Q: The target is the SseB protein N-terminal domain-containing protein: MTATEARNELEAKILEAQEGRITSDDLLQTLMGSQVFMPVQDEKAPVLNVQRSTRAQPLVLSAEEGTPILVLFSSPERAKPFLVDYPGFTGGILESFKWVLQNMGSGYGIMLNPDSEVGFDMEPETVQDLIRQLADSETQH

The starting antibody Fv, its heavy (HC) and light (LC) chains each numbered sequentially, is: VH: QVQLVQSGAEVKKPGSSVKVSCKASGGTFEDYGYHWVRQAPGQGLEWIGRIQVILDKTNYNQKFKGRATITADKSTSTAYMELSSLRSEDTAVYYCARSYILNPSYFDYWGQGTLVTVSS VL: QIQLTQSPSSLSASVGDRVTITCSASSSVRRIYWYQQKPGKAPKAWIYYTSRLASGVPSRFSGSGSGTDYTLTISSLQPEDFATYYCQQYSTGQRTFGGGTKVEIK

Here is the predicted structure of the unmutated complex.
């Protein structure tokens, strides 16, 4: 109905956090269990007439200093308007945010829903700290 | 009622240092980064750097690396910025501002500003 | 470092006018923020994420744009809107401001 209406539980928590009604820890706990949409494209061979097995590549943007930014969405529908400007990113994967942290390496920032009013940003230090926390909790069980 | 209250105006000589404080109330101090932004007379805004309190991590505008030191004290909910080797072009109003950890460049509340005057 | 160029640097307008100010980035950006500052006062948060109004900002304000070109629009200027407006961008690690646009009474 309205432009800022939340479409799922993650988006509702993002709005609550933006309005100061919940803590960052509450939002992060929700995020860890939430599914996110990660746009991907097929990797092409770099040499004409040479084909290699392809592996899906996530949408990563460069920051001013060359720091990579992983682009995520709270749903495929949130991604659709953004991806108009990124031909080749015609699909993606739905995985938990936890899975993304476990499988996408380190040294990046995150923008979730980058052109939406319902989104968030994480600096690389924040992402690295979450990766470290997640690794620590997995080893204590 | 979020509030950022800064220390009072300072007059300094070239070559000295200044330390400005920013006491936060009305929120959870650790959920925020605290930024310092200055404004020279008749000029625009210039970002100096920030501290992310819960992580104890700083980041600076390259222009100020080596001269600016930003710290925070969780027990008093106070952020600090120290600027060394002062020169006349450092004369400005210095603002603190905060940003939520997941919206790290939206400065939702600002302090009242601290005038630092550098003159011989 | 990304540079933001605001245009115009100042403008004169009458109450009731539609006012548009622009912010052009030296390279593509994703998040644009706007702040309002009145003389002798600290800046106030005004617009974040390009188009979302800060709490208490009147609905006559709007923001739009993408890539390198962003705007703040006031649909019907009111006496309390005479101020300087700054755009700001964020890339991971660095924040930069535009030079400001002063909106004055005609």
């Amino acid at each position: 109905m309205t432009a800022t209406e939340a479409r799922n539980e993650l988006e509702a928590k993002i709005l609550e956090a933006q309005e100061g009604r919940i803590t960052s820890d509450d939002l992060l706990q929700t995020l860890m269990g939430s599914q996110v949409f990660m746009p991907v494209q097929d990797e092409k061979a770099p040499v004409l007439n040479v084909q290699r097995s392809t592996r899906a590549q996530p949408l990563v943007l460069s920051a001013e200093e060359g720091t990579p930014i992983l682009v995520l969405f709270s749903s495929p529908e949130r991604a659709k308007p953004f991806l108009v400007d990124y031909p080749g990113f015609t699909g993606g994967i739905l995985e938990s945010f936890k899975w993304v942290l476990q499988n996408m390496g380190s040294g990046y920032g995150i923008m979730l829903n980058p052109d939406s009013e319902v989104g968030f940003d994480m600096e690389p230090e924040t992402v690295q700290d979450l990766i470290r926390q997640l690794a620590d909790s997995e080893t204590q069980h | 009622q979020v509030q950022l209250v800064q220390s009072g105006a300072e007059v300094k000589k070239p070559g000295s240092s200044v330390k400005v404080s920013c006491k936060a109330s009305g929120g959870t101090f650790e959920d925020y980064g605290y930024h310092w932004v200055r404004q020279a007379p008749g000029q625009g805004l210039e970002w100096i750097g920030r501290i992310q309190v819960i992580l104890d991590k700083t980041n600076y505008n390259q222009k100020f690396k080596g001269r600016a030191t930003i710290t925070a004290d969780k027990s008093t909910s106070t952020a600090y910025m120290e600027l060394s080797s002062l020169r006349s072009e450092d004369t400005a109003v210095y603002y603190c501002a905060r940003s939520y950890i997941l919206n790290p460049s939206y400065f939702d509340y600002w302090g009242q500003g601290t005038l630092v005057t550098v003159s011989s | 470092q990304i540079q933001l160029t605001q245009s115009p640097s100042s403008l004169s307008a009458s109450v009731g006018d539609r006012v548009t100010i622009t912010c052009s980035a030296s390279s593509s950006v994703r998040r644009i923020y706007w702040y309002q500052q009145k003389p002798g006062k600290a800046p106030k948060a005004w617009i974040y994420y390009t188009s979302r109004l800060a709490s208490g900002v009147p609905s006559r304000f709007s923001g739009s744009g993408s890539g390198t070109d962003y705007t703040l629009t006031i649909s019907s200027l009111q006496p309390e809107d005479f101020a300087t407006y700054y755009c700001q961008q964020y890339s991971t690690g660095q924040r930069t401001f535009g030079g400001g646009t002063k909106v004055e009474i005609k």

A: None of these binders has been made or tested, so all structures and binding effects are predictions.

Q: Would an HC L102R variant lose grip on the target?

A: Yes, its predicted grip loosens greatly. This CDR-H3 leucine rests against target L27, L28 and M122, with a backbone hydrogen bond to D121. Arginine yields no reliable pose, probably because its charge suits that hydrophobic patch poorly.

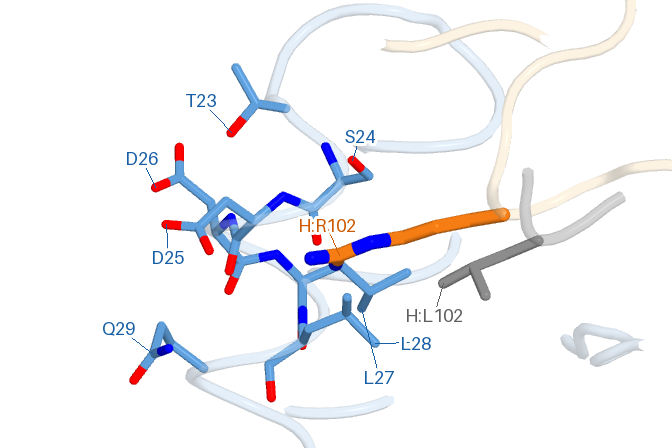
HC L102R overlaid on the parent pose near target L27 and L28, with the old side chain gray, the new orange and target residues blue. Here and below, any dashes link polar atoms that lie close in one sampled model; a bond that most other predictions lack is treated as absent in the text.

Q: Does LC R31E make the association less stable?

A: Yes, far less stable in the prediction. The CDR-L1 arginine forms a salt bridge with target D121 and hydrogen-bonds to the backbone of L112, N113, P114 and F120. The variant cannot be placed confidently, but D121 would plausibly repel a glutamate.

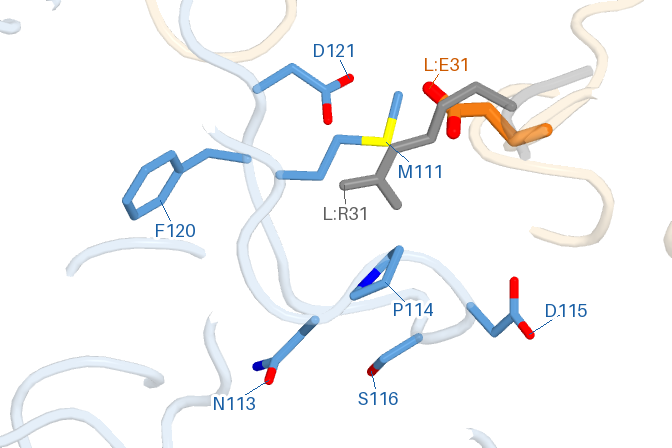
LC R31E overlaid near target P114, F120 and D121.

Q: Is HC L55R a gain-of-affinity mutation?

A: No, predicted affinity falls sharply. The CDR-H2 leucine lies against target E125, T126 and D129. Arginine keeps these contacts and adds a salt bridge to D129, but HC R50 loses its bridge to target E125, and HC L102 trades target M122 for F120. The disturbance may outweigh the new charge pair.

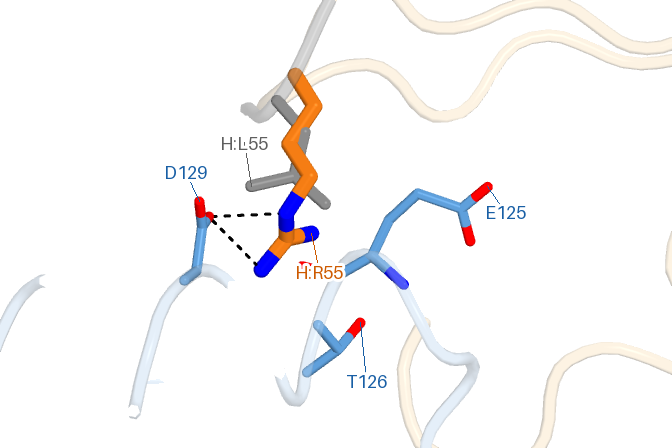
HC L55R beside target E125, T126 and D129.

Q: Is HC P104M favourable for binding?

A: No, it is predicted to be very unfavourable. Proline sits against target D121 and E123, whereas methionine leaves the binding mode uncertain. The rigid ring may hold CDR-H3 in shape.

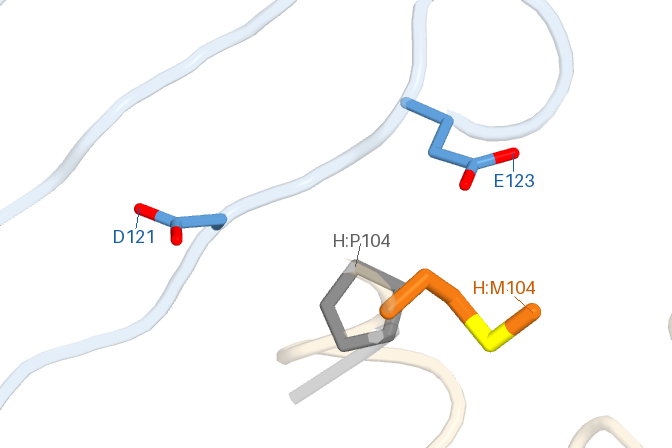
HC P104M beside target D121 and E123.

Q: How does LC R52Q/T92I alter the interaction?

A: The modelled interaction is greatly diminished. LC R52 pairs with target E19 and hydrogen-bonds to Q18 and the E117 backbone, while LC T92 touches target A63 and I69. No dependable pose emerges, and either lost charge or added bulk could be responsible.

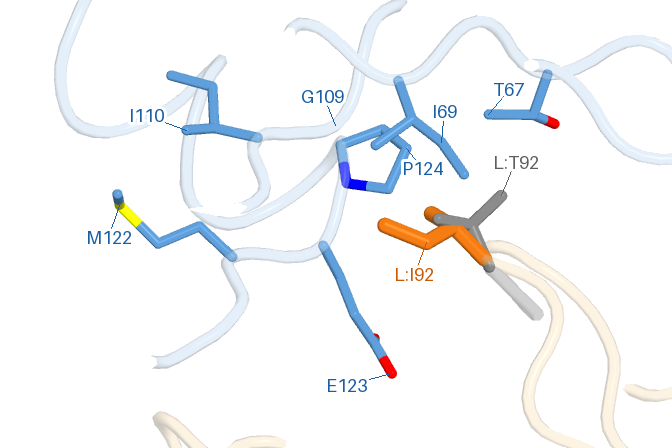
LC T92I near target T67, I69 and E123.

Q: Would LC R30K/Y90N loosen the binder's grip?

A: Yes, the computed grip is much weaker. LC R30 contacts target F82 and M111 and hydrogen-bonds to Y86, and LC Y90 leans on target D121. The shorter replacements may not reach, but their placement is uncertain and their effects cannot be separated.

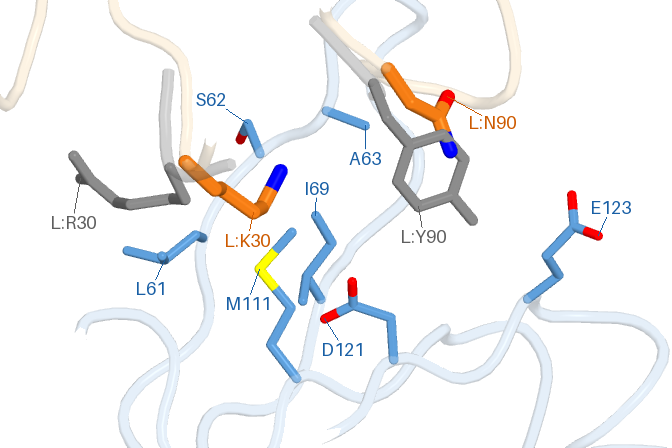
LC R30K/Y90N overlaid near target L61, M111 and D121.

Q: Does LC S51D destabilize the association?

A: Yes, predicted stability drops steeply. The CDR-L2 serine hydrogen-bonds to target E117. Aspartate finds no lasting contact, and LC R31 loses its bonds to the target backbone at L112 and P114. Repulsion from E117 is a likely cause.

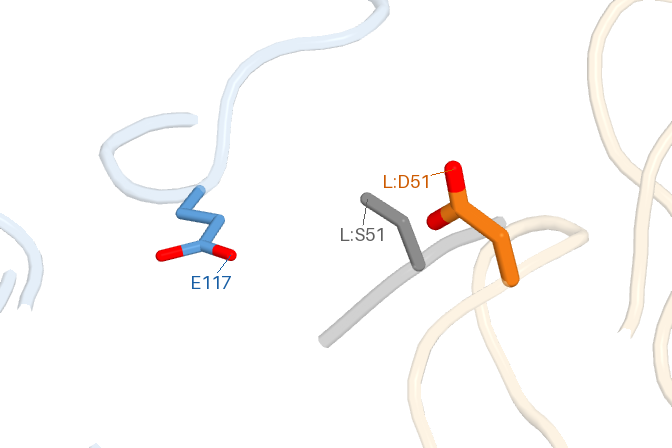
LC S51D beside target E117.

Q: Does HC D31Y/LC R52K bring a gain in affinity?

A: No, expected affinity is much lower. HC D31 hydrogen-bonds to target S24, and LC R52 engages target Q18, E19 and E117. Lysine preserves the charge, but without a trustworthy pose the contacts cannot show which mutation does the harm.

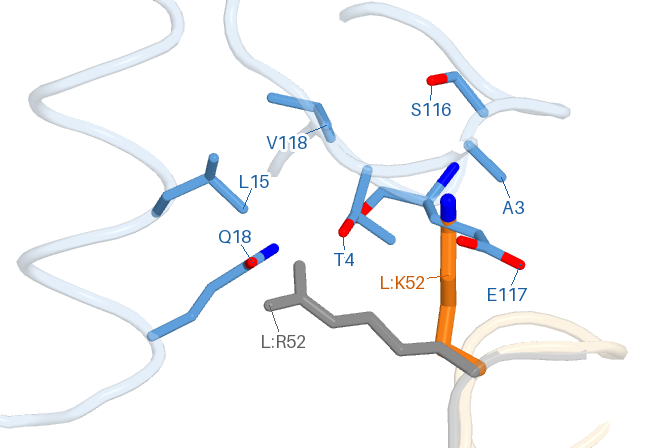
LC R52K overlaid near target Q18 and E117.

Q: Is HC D31E a favourable change?

A: Yes, it is predicted to be favourable. This CDR-H1 residue keeps its hydrogen bond to target S24 and adds one to that residue's backbone, presumably because glutamate reaches farther. This design becomes the parent sequence.

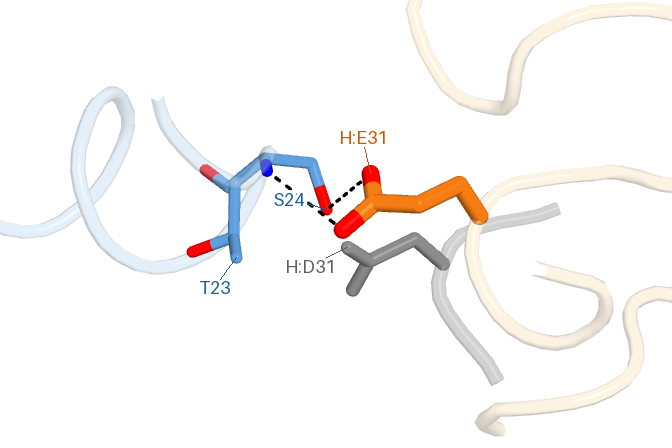
HC D31E beside target T23 and S24.

Q: What does HC R50K/LC R95W do to the interaction?

A: The modelled interaction is enhanced. HC R50 bridges to target E123 and E125, whereas lysine keeps only E123. LC R95 also bridges to target E123, which tryptophan merely grazes. Elsewhere, LC Q1 loses a hydrogen bond to target E64, while target D115 gains a salt bridge from LC R31 and contact with LC Y49. These gains may offset the losses, though neither mutation can be credited alone. Both join the parent sequence.

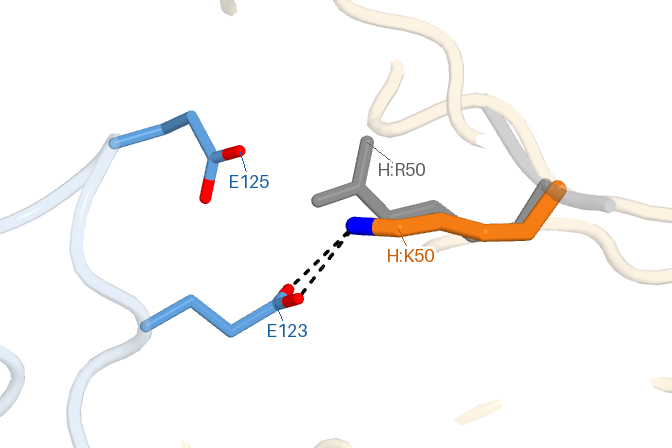
HC R50K beside target E123 and E125.

Q: Would an HC K57R/LC Y49E design lose grip?

A: Yes, a large loss of grip is predicted. HC K57 lies against target E125, and LC Y49 against target D115. The variant has no convincing pose. Glutamate near D115 could be repelled, but the arginine may also contribute.

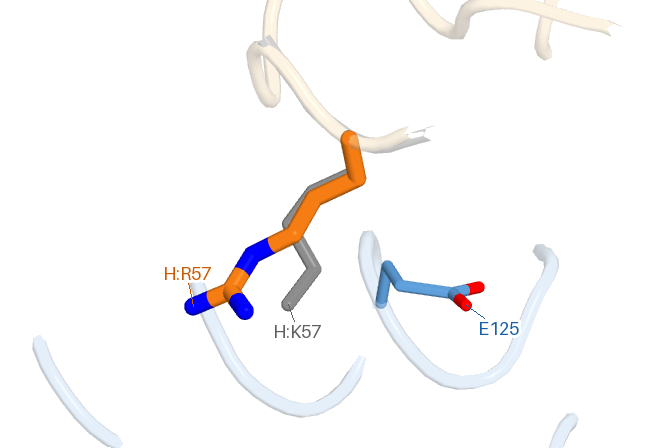
HC K57R overlaid near target E125.

Q: Does LC R30Y make the association less stable?

A: No, it is computed to be more stable. In the parent sequence, this arginine touches target L61, F82 and M111 and pairs with D115. Tyrosine retains only L61 and M111, so an aromatic ring may suit these nonpolar neighbours well enough to repay the lost salt bridge. The mutation is carried forward.

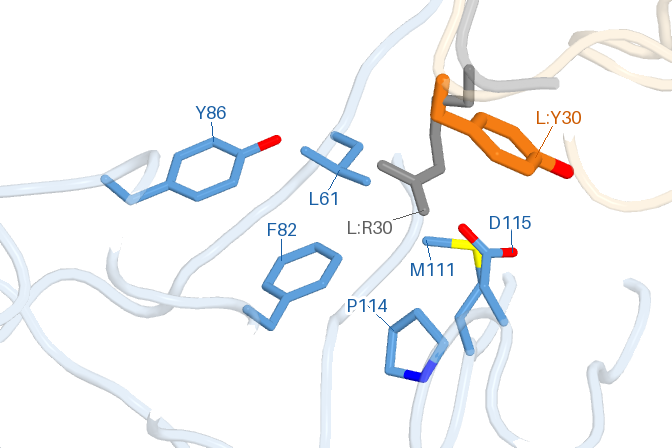
LC R30Y among target L61, F82, M111 and D115.

Q: Is LC R31L a gain-of-affinity mutation?

A: No, it greatly reduces predicted affinity. Arginine now touches target M111 and bridges to D115 and D121. With leucine, the binder shifts and this residue meets target Q128 and R132 instead, while LC Y49 and R52 let go of target D115. The positive charge appears to anchor the pose.

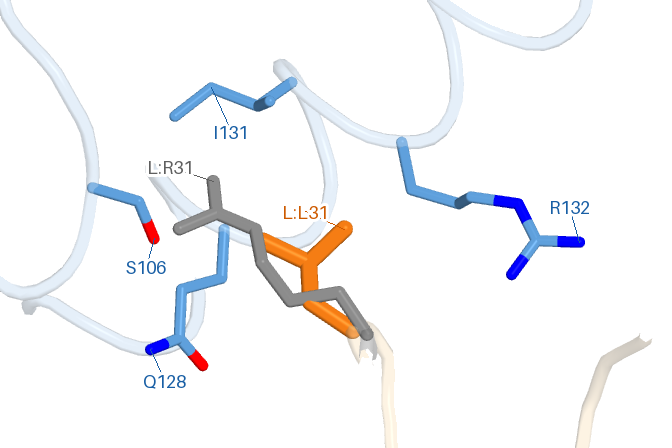
LC R31L near target Q128 and R132, with the parent binder overlaid on the new pose.

Q: Is HC L102H/LC R31W favourable for binding?

A: No, the prediction is strongly unfavourable. HC L102 nestles against target S24, L27, L28 and F120, and LC R31 holds target D115 and D121. No reliable pose remains. Histidine adds polarity and tryptophan removes a charge, and either could be costly.

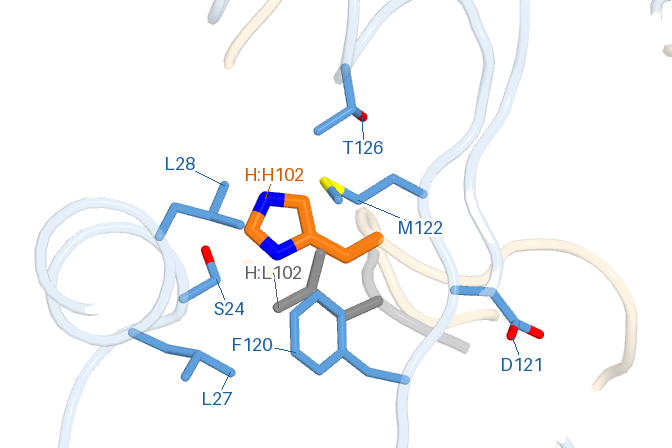
HC L102H overlaid near target L27, L28 and F120.

Q: Which design ranks highest overall?

A: The one combining HC D31E/R50K with LC R30Y/R95W, which is predicted to bind far better than the start: VH: QVQLVQSGAEVKKPGSSVKVSCKASGGTFEEYGYHWVRQAPGQGLEWIGKIQVILDKTNYNQKFKGRATITADKSTSTAYMELSSLRSEDTAVYYCARSYILNPSYFDYWGQGTLVTVSS VL: QIQLTQSPSSLSASVGDRVTITCSASSSVYRIYWYQQKPGKAPKAWIYYTSRLASGVPSRFSGSGSGTDYTLTISSLQPEDFATYYCQQYSTGQWTFGGGTKVEIK

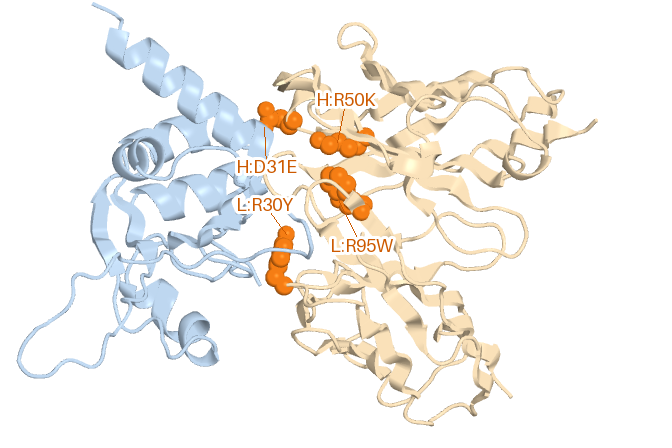
The final complex, with the target pale blue, the binder pale orange and side chains that differ from the start as orange spheres.

Q: What does this target want from a binder?

A: The predictions favour a hydrophobic anchor with well-placed positive charges nearby. HC L102 covers target L27, L28 and F120, with HC P104 probably shaping its loop. LC R31 pairs with target D115 and D121, and HC K50, favoured together with LC W95, pairs with target E123. They also favour glutamate at HC 31 for target S24, tyrosine at LC 30 for target L61 and M111, leucine at HC 55 and serine at LC 51.

They argue against acidic residues at LC 31 or 51, removing the charge at LC 31, and methionine at HC 104. Although the site is acidic, they also disfavour arginine at HC 55 or 102, even where it adds a salt bridge.